# Design review of a minibinder against a flavodoxin fold protein

The target, a flavodoxin fold family protein from Gammaproteobacteria, or possibly one domain of it: MAQRRKLGGKKLILSFTTGAPQALYTADGFFGHAIEEYLLPFETTARLCNLELLAPVYTCGISYADRDADKIAQQKTLAREHAARLIARLNTLVE

The starting design, an 88-residue minibinder: MIVIIMIFIVIKDGDDIFFVAFFFLNPGDGDDDEFEVFIEIFEELLEFLEESKKLGPYVEASNNPEATKKILRKLLKSEGGKEAEEDD

The predicted pose of the binder on its target:
Amino acid sequence: MAQRRKLGGKKLILSFTTGAPQALYTADGFFGHAIEEYLLPFETTARLCNLELLAPVYTCGISYADRDADKIAQQKTLAREHAARLIARLNTLVE
Amino acid sequence: MIVIIMIFIVIKDGDDIFFVAFFFLNPGDGDDDEFEVFIEIFEELLEFLEESKKLGPYVEASNNPEATKKILRKLLKSEGGKEAEEDD
């Protein structure tokens, strides 16, 4: 029976928001690039610092959210959903 | 292509070190909305880390949670309508 050894390491998680909707981050869209392409400088930084860059957690379109009378509730929903995704990610990594 | 890094959190779990960088990528012209969402996300994460005891031991050793809360208190202080207020 083989015994598995897990070496400790340093990991980086990017947690961010964008103003514009995710749909604009395409080759044919307004930004001309996928969101992941804007993260290349972070990938380079992680390599230089010997960090493992993990999949990011992000939420797009904050500035384009519906601005009806319940804007505050929409903002809280977006924030709570973002936090839940980040926490779920951390739970799979630290346990 | 605009990145504004707001807060950097260090989480230790045994031999593993996790860095979480919070920032805005290409923020829009409705910056107050993005800031309010950011604060809510950050508060939820800190509460989780405190409840799981992951924040206590290693943040006190590497990234003092009181220093992080000080930054949040400064940010929350301006919610009453004082624009452009800055405190060091």
């Amino acid at each position: 029976m083989a015994q598995r050894r897990k070496l400790g390491g340093k990991k980086l998680i990017l947690s961010f928001t964008t103003g514009a909707p995710q749909a604009l981050y395409t080759a044919d869209g307004f930004f001309g690039h996928a969101i992941e392409e804007y993260l290349l400088p972070f990938e380079t930084t992680a390599r230089l610092c010997n960090l493992e860059l993990l999949a990011p957690v992000y939420t797009c379109g904050i500035s384009y959210a519906d601005r009806d009378a319940d804007k505050i509730a929409q903002q809280k929903t977006l924030a709570r959903e973002h936090a839940a995704r980040l926490i779920a990610r951390l739970n799979t990594l630290v346990e | 292509m605009i990145v504004i890094i707001m807060i950097f959190i260090v989480i230790k779990d045994g031999d593993d070190i996790f860095f979480v960088a919070f920032f805005f990528l290409n923020p829009g012209d409705g910056d107050d909305d993005e800031f309010e969402v950011f604060i809510e996300i950050f508060e939820e994460l800190l509460e989780f880390l405190e409840e799981s005891k992951k924040l206590g031991p290693y943040v006190e050793a590497s990234n003092n949670p009181e220093a992080t809360k000080k930054i949040l208190r400064k940010l929350l202080k301006s919610e009453g309508g004082k624009e452009a207020e800055e405190d060091d």

The site centres on a target strand running from Lys10 to Thr18, which pairs with the binder's second strand through backbone hydrogen bonds. Binder side chains on one face meet target Leu12, Leu14, Phe16, Tyr38 and Phe42. Those on the other meet the target's C-terminal helix, which also lies against the binder's first helix. All structures and outcomes here are computed, and none rests on a measured affinity.

Each mutant is made from the current lead, initially the starting design, and compared with it.

1. Val20Phe sends computed binding sharply down. Binder Val20, in the second strand, only grazes target Ile13, Ser15 and Leu86, and the mutant cannot be placed reliably on the target. A rigid aromatic ring probably needs more room than this gap between strand and helix offers. The starting design is kept.

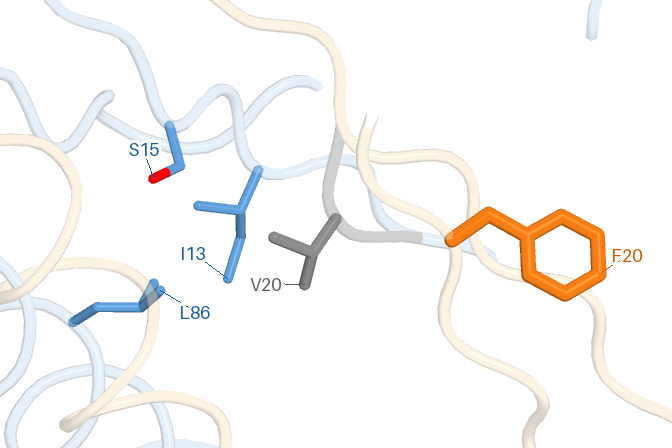
Val20Phe is overlaid on the earlier design's pose, with the old side chain gray, the new one orange, and target Ile13, Ser15 and Leu86 blue. Dashes in these pictures mark polar contacts in a single prediction; the text counts only contacts that most of the models share.

2. Asp13Ile/Phe23Glu is predicted to impair binding severely and is dropped. Binder Asp13, in the first strand, rests against target Val94, while Phe23, in the second, sits among target Leu14, Phe16 and Phe42. The mutant yields no dependable complex. Burying a carboxylate in that hydrophobic patch is the likelier cause, though the two substitutions are not separated.

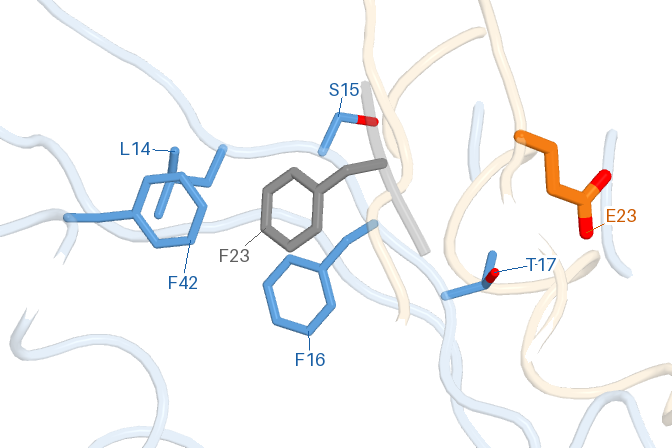
Phe23Glu is overlaid on the earlier design's pose beside target Leu14, Phe16 and Phe42.

3. With Phe19Ile/Arg73Glu, computed binding goes up. Binder Phe19, in the second strand, touches target Lys10, Leu12 and Leu51. Isoleucine keeps the Leu12 contact and the backbone bonds to target Lys11 and Ile13. Binder position 73, in the second helix, makes no lasting target contact in either form. Isoleucine's preference for strands may help, but so may the charge reversal. This mutant becomes the current lead.

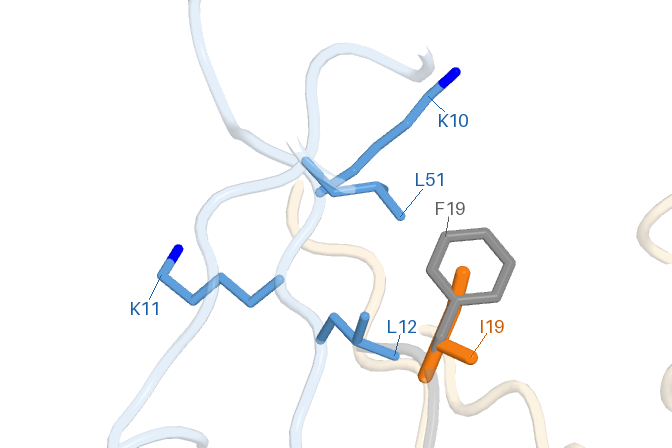
Phe19Ile is shown with target Lys10, Lys11, Leu12 and Leu51.

4. The Asn26Asp mutant is predicted to bind more weakly. Binder Asn26, in the loop after the second strand, hydrogen-bonds to target Gly19 and Tyr25 and leans on Phe31. Aspartate keeps those bonds and adds contacts with target Thr18 and the Ala20 backbone, but loses Phe31. A neutral amide may suit these aromatic surroundings better than a charge, which is costly to remove from water. Asn26 stays.

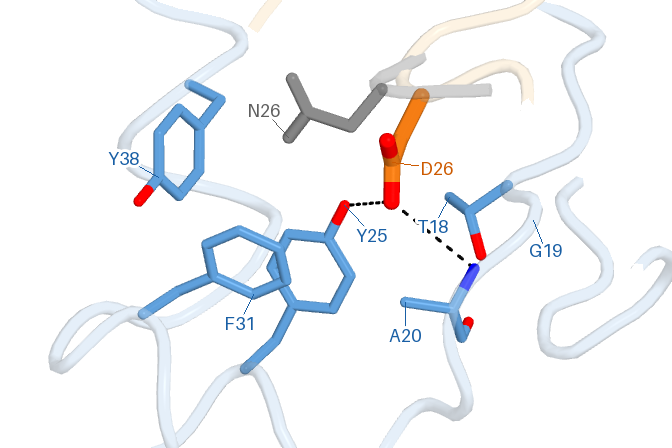
Asn26Asp is shown among target Thr18, Gly19, Ala20, Tyr25 and Phe31.

5. Asp16Glu/Phe23Ile lowers computed binding greatly and is discarded. In the current lead, binder Asp16 begins the second strand and just brushes target Gly9, while Phe23 covers the target's Leu14, Phe16 and Phe42. The mutant's placement is too uncertain to assign contacts. Losing the ring seems more consequential than lengthening a peripheral acid.

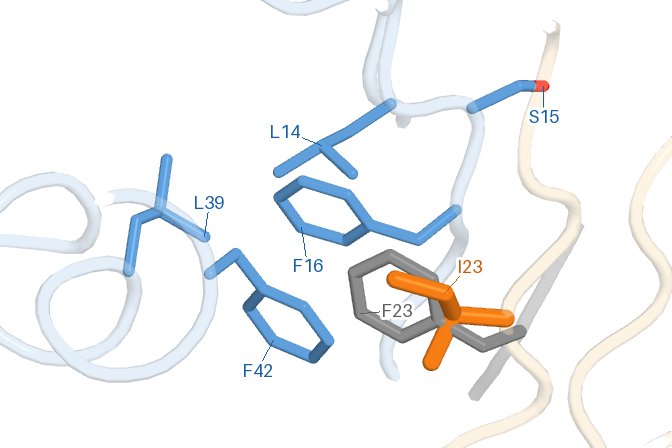
Phe23Ile is shown with target Leu14, Phe16, Leu39 and Phe42.

6. Phe18Leu/Asp29Asn leaves computed binding about the same. In the binder's second strand, Leu18 retains phenylalanine's contacts with target Lys11 and Leu93 and trades Val94 for Leu7 and Ile13. Binder Asp13 also exchanges target Val94 for Leu7, and binder loop residue 29 skims target Ser63 either way. The gains and losses plausibly cancel, and the current lead stands.

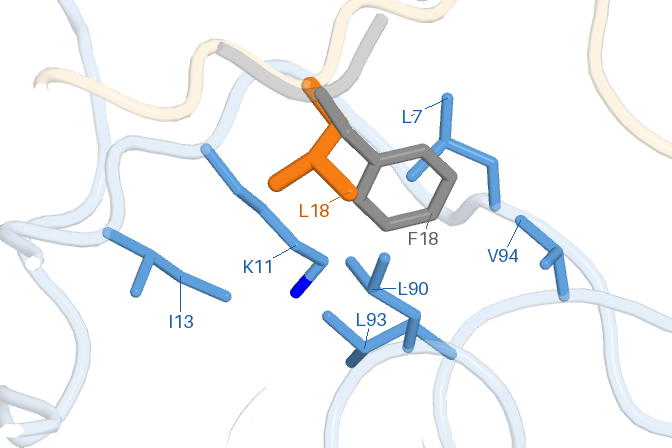
Phe18Leu is shown with target Leu7, Lys11, Ile13, Leu93 and Val94.

7. For Phe23Asn/Ile41Met, computed binding falls steeply. Binder Ile41, in the first helix, fits against target Ala79, His82 and Ala83, and no trustworthy model of the mutant complex emerges. Asparagine at binder position 23 is probably too small and polar for the target's hydrophobic patch, although the longer methionine could also disturb the helix contact. Neither is kept.

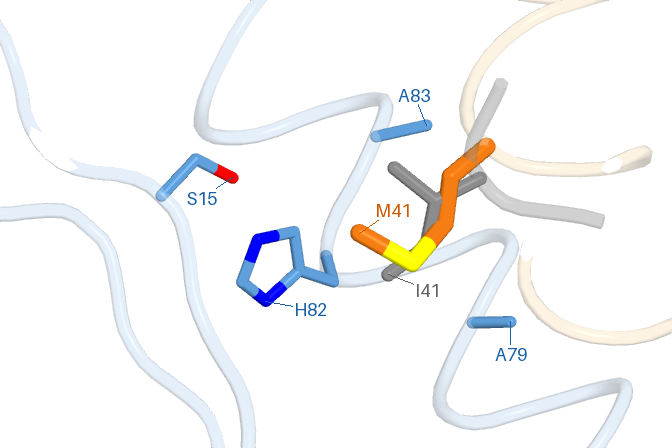
Ile41Met is shown with target Ser15, Ala79, His82 and Ala83.

8. Asp13Phe makes little difference to predicted binding. The binder's aspartate touches target Val94, whereas phenylalanine finds no consistent partner. Extra hydrophobic surface presumably earns nothing unless it settles against the target. The current lead is unchanged.

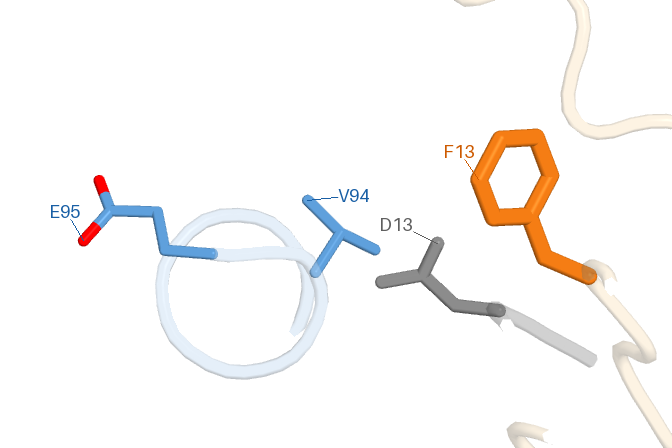
Asp13Phe is shown near target Val94 and Glu95.

9. Asp13His is predicted to improve binding. Histidine touches target Val94 just as aspartate does, so the contacts alone do not explain the gain. One possibility is that it removes a negative charge near the target's terminal Glu95 while preserving the Val94 contact, whereas phenylalanine does only the former. His13 joins the current lead.

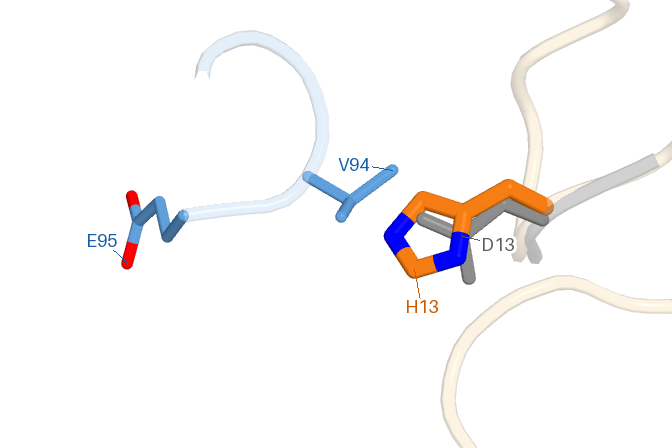
Asp13His is shown near target Val94 and Glu95.

10. Phe18Tyr/Ile19Asn is predicted to bind far more weakly and is set aside. Binder Phe18 lies against target Lys11, Leu93 and Val94, and Ile19, on the strand's opposite face, meets target Leu12 and Leu51. The mutant has no well-defined bound position. Both substitutions bring polar groups into largely nonpolar contacts, and asparagine is a poor strand former, so either could contribute.

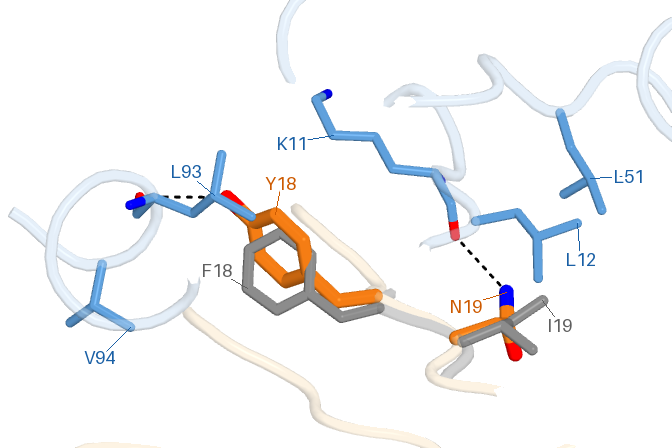
Phe18Tyr/Ile19Asn is shown with target Lys11, Leu12, Leu51, Leu93 and Val94.

11. Asp16Glu/Val20Ile is predicted to bind more tightly. Binder Glu16 keeps the salt bridge that Asp16 now makes with target Lys11, but gives up a hydrogen bond to the Gly9 backbone. At binder position 20, valine's contact with target Leu86 gives way to contacts with Ile13 and Leu90. One added carbon may fill a space that phenylalanine overfills, though neither substitution is tested alone. Both enter the current lead.

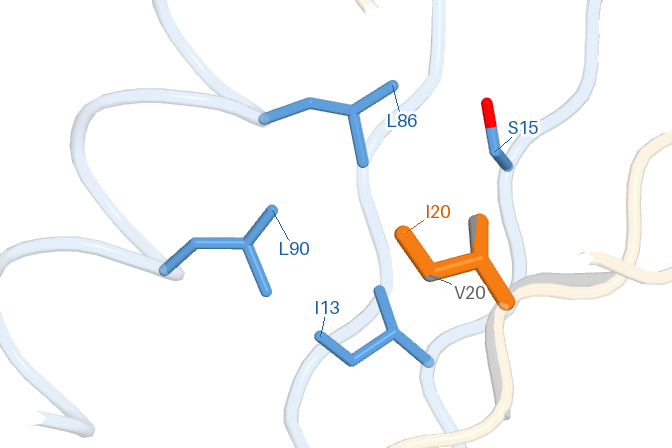
Val20Ile is shown with target Ile13, Ser15, Leu86 and Leu90.

12. Phe23Ile/Leu72Phe brings a large drop in computed binding. Binder Ile23 still reaches target Leu14, Phe16 and Phe42, but its backbone bond to Thr17 disappears, as does the hydrogen bond from binder Asp33 to target Gln75. Binder position 72, in the second helix, stays off the interface. Isoleucine may cover the patch less fully than a ring, though Phe72 could also upset the binder's fold. The pair is dropped.

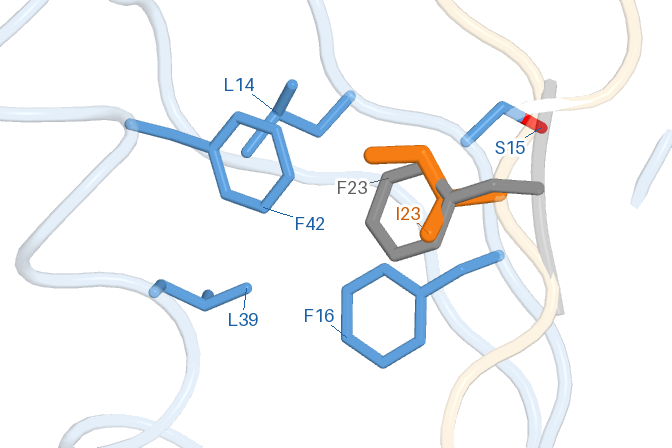
Phe23Ile is shown beside target Leu14, Ser15, Phe16 and Phe42.

13. With Leu25Ile, computed binding goes down. At the end of the binder's second strand, both residues touch target Phe16, Thr18 and Tyr38 and share a backbone bond with Thr17. Binder Met6 even gains a contact with target Phe42, so the contacts leave the loss unexplained. Branching nearer the backbone may simply fit this spot less well. Leu25 is retained.

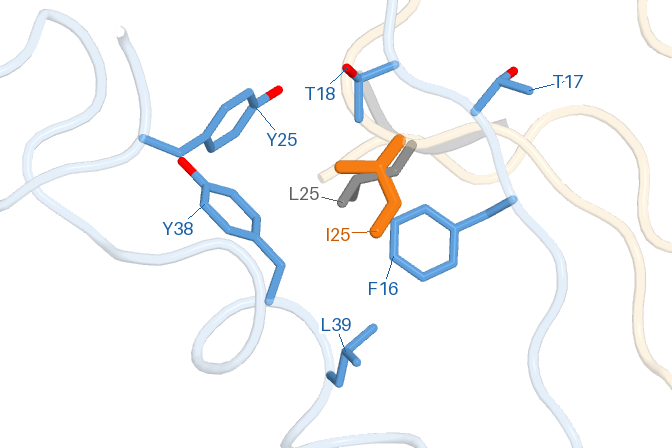
Leu25Ile is shown with target Phe16, Thr17, Thr18 and Tyr38.

14. Lys54Asn/Leu55Phe is predicted to impair binding. In the loop after the binder's first helix, Asn54 loses lysine's contact with target Val94, while Phe55 meets target Leu90 and Val94 as leucine does. Binder Glu44 gains a salt bridge to target Arg80, but binder Phe48 loses target Leu90 and binder Asn26 loses its backbone bond to target Gly19. The altered loop may shift the wider interface. Neither substitution is carried forward.

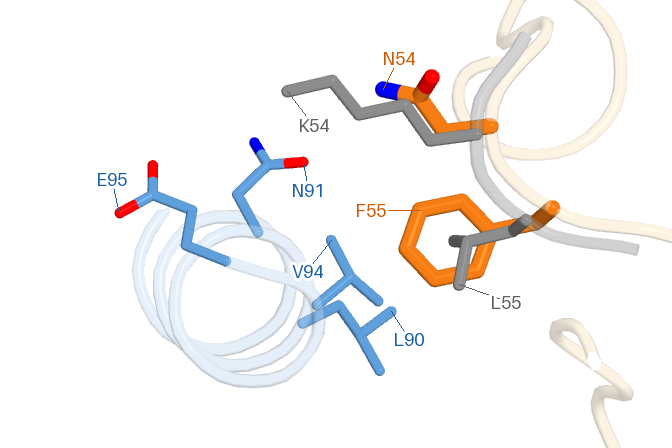
Lys54Asn/Leu55Phe is shown with target Leu90, Asn91, Val94 and Glu95.

15. Leu25Ile/Leu49Val reduces computed binding. Binder Ile25 again keeps leucine's partners. In the first helix, Val49 loses a faint contact with target Leu90, and binder Ile11 also parts from Leu90, while binder Ile5 gains target Phe42. Leu25Ile is unfavorable by itself, so the role of Leu49Val is unclear. The current lead holds.

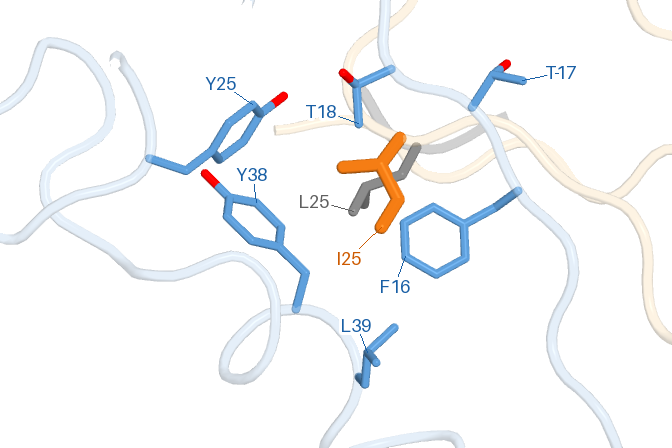
Leu25Ile is shown beside target Phe16, Thr18, Tyr25 and Tyr38.

16. The Phe23Ile/Glu34Ala mutant is predicted to bind much more weakly and is not kept. Binder Ile23 retains all of phenylalanine's partners this time, including target Thr17, so losing that backbone bond is not a general explanation. In the first helix, Ala34 gives up glutamate's hydrogen bond to target Thr17 and its contact with Ile62, and binder Asp33 loses target Lys71 and Gln75. Poorer filling at position 23 and lost polar contacts may both matter.

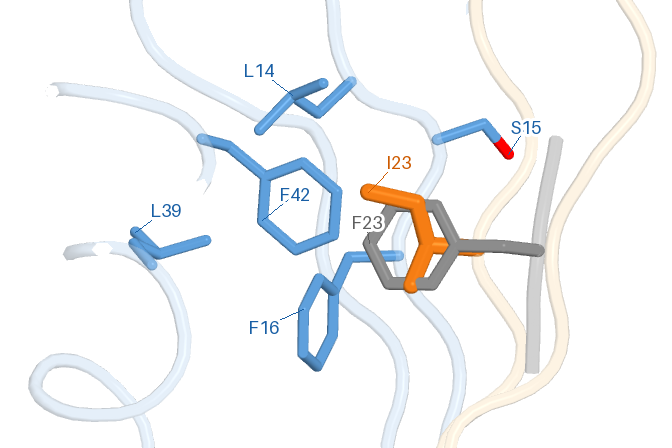
Phe23Ile is shown among target Leu14, Phe16, Leu39 and Phe42.

17. Leu25Ile/Asp33Glu takes computed binding down. Contacts at binder position 25 are unchanged. Binder Asp33, in the first helix, forms a salt bridge with target Lys71 and a hydrogen bond with Gln75, whereas Glu33 merely grazes Gln75. The longer side chain probably misplaces the carboxylate, but its cost cannot be separated from that of Leu25Ile. Neither is adopted.

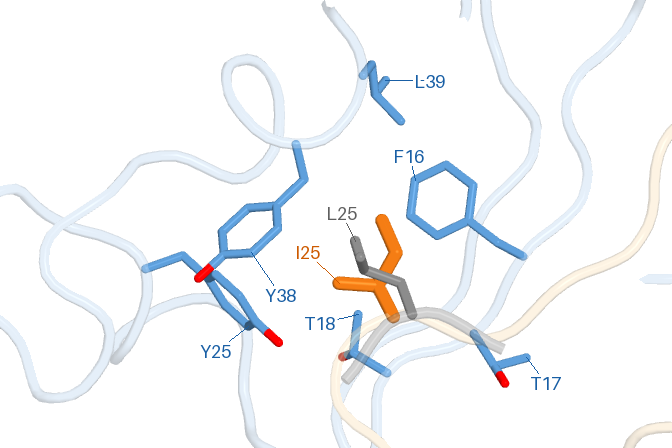
Leu25Ile is shown among target Phe16, Thr18, Tyr38 and Leu39.

The best design overall is the mutant from paragraph 11. It carries Asp13His/Asp16Glu/Phe19Ile/Val20Ile/Arg73Glu, has a confidently modelled interface, and is predicted to bind far more tightly than the starting design.

Its sequence: MIVIIMIFIVIKHGDEIFIIAFFFLNPGDGDDDEFEVFIEIFEELLEFLEESKKLGPYVEASNNPEATKKILEKLLKSEGGKEAEEDD

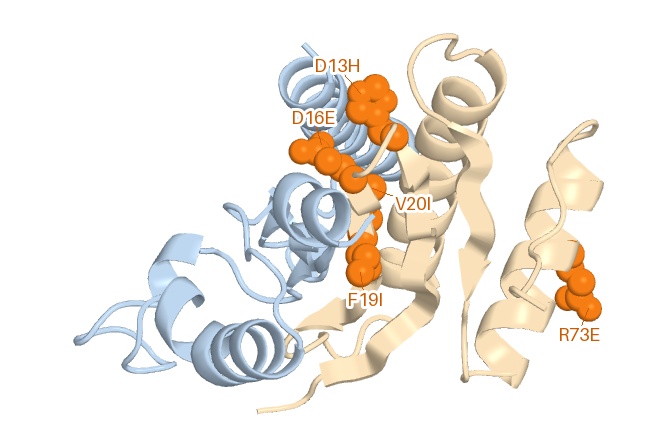
The whole final complex is shown with the target pale blue, the binder pale orange, and side chains that differ from the start as orange spheres.

The predictions favor a binder strand that pairs along target Lys11 to Thr17 and presents well-fitted hydrophobic side chains on both faces. On one face, binder Ile19 meets target Leu12 and Leu51, Phe23 covers target Leu14, Phe16 and Phe42, and Leu25 lies against target Tyr38. On the other, binder Ile20 fits between target Ile13 and Leu90, and position 18 appears to accept phenylalanine or leucine. Binder Val37, Ile41, Phe48 and Leu55 extend the nonpolar surface along the target's C-terminal helix.

At the edges, the predictions favor histidine at binder position 13, an acid at 16 facing target Lys11, and neutral asparagine at 26. Binder Asp33 and Glu34 make polar contacts that seem worth preserving. The changes to avoid are an aromatic ring at position 20, isoleucine at 25, aspartate at 26, and probably polar groups on the strand's hydrophobic faces. Every mutant lacking Phe23 has far weaker computed binding, which argues strongly for keeping that ring, although each also carries a second substitution.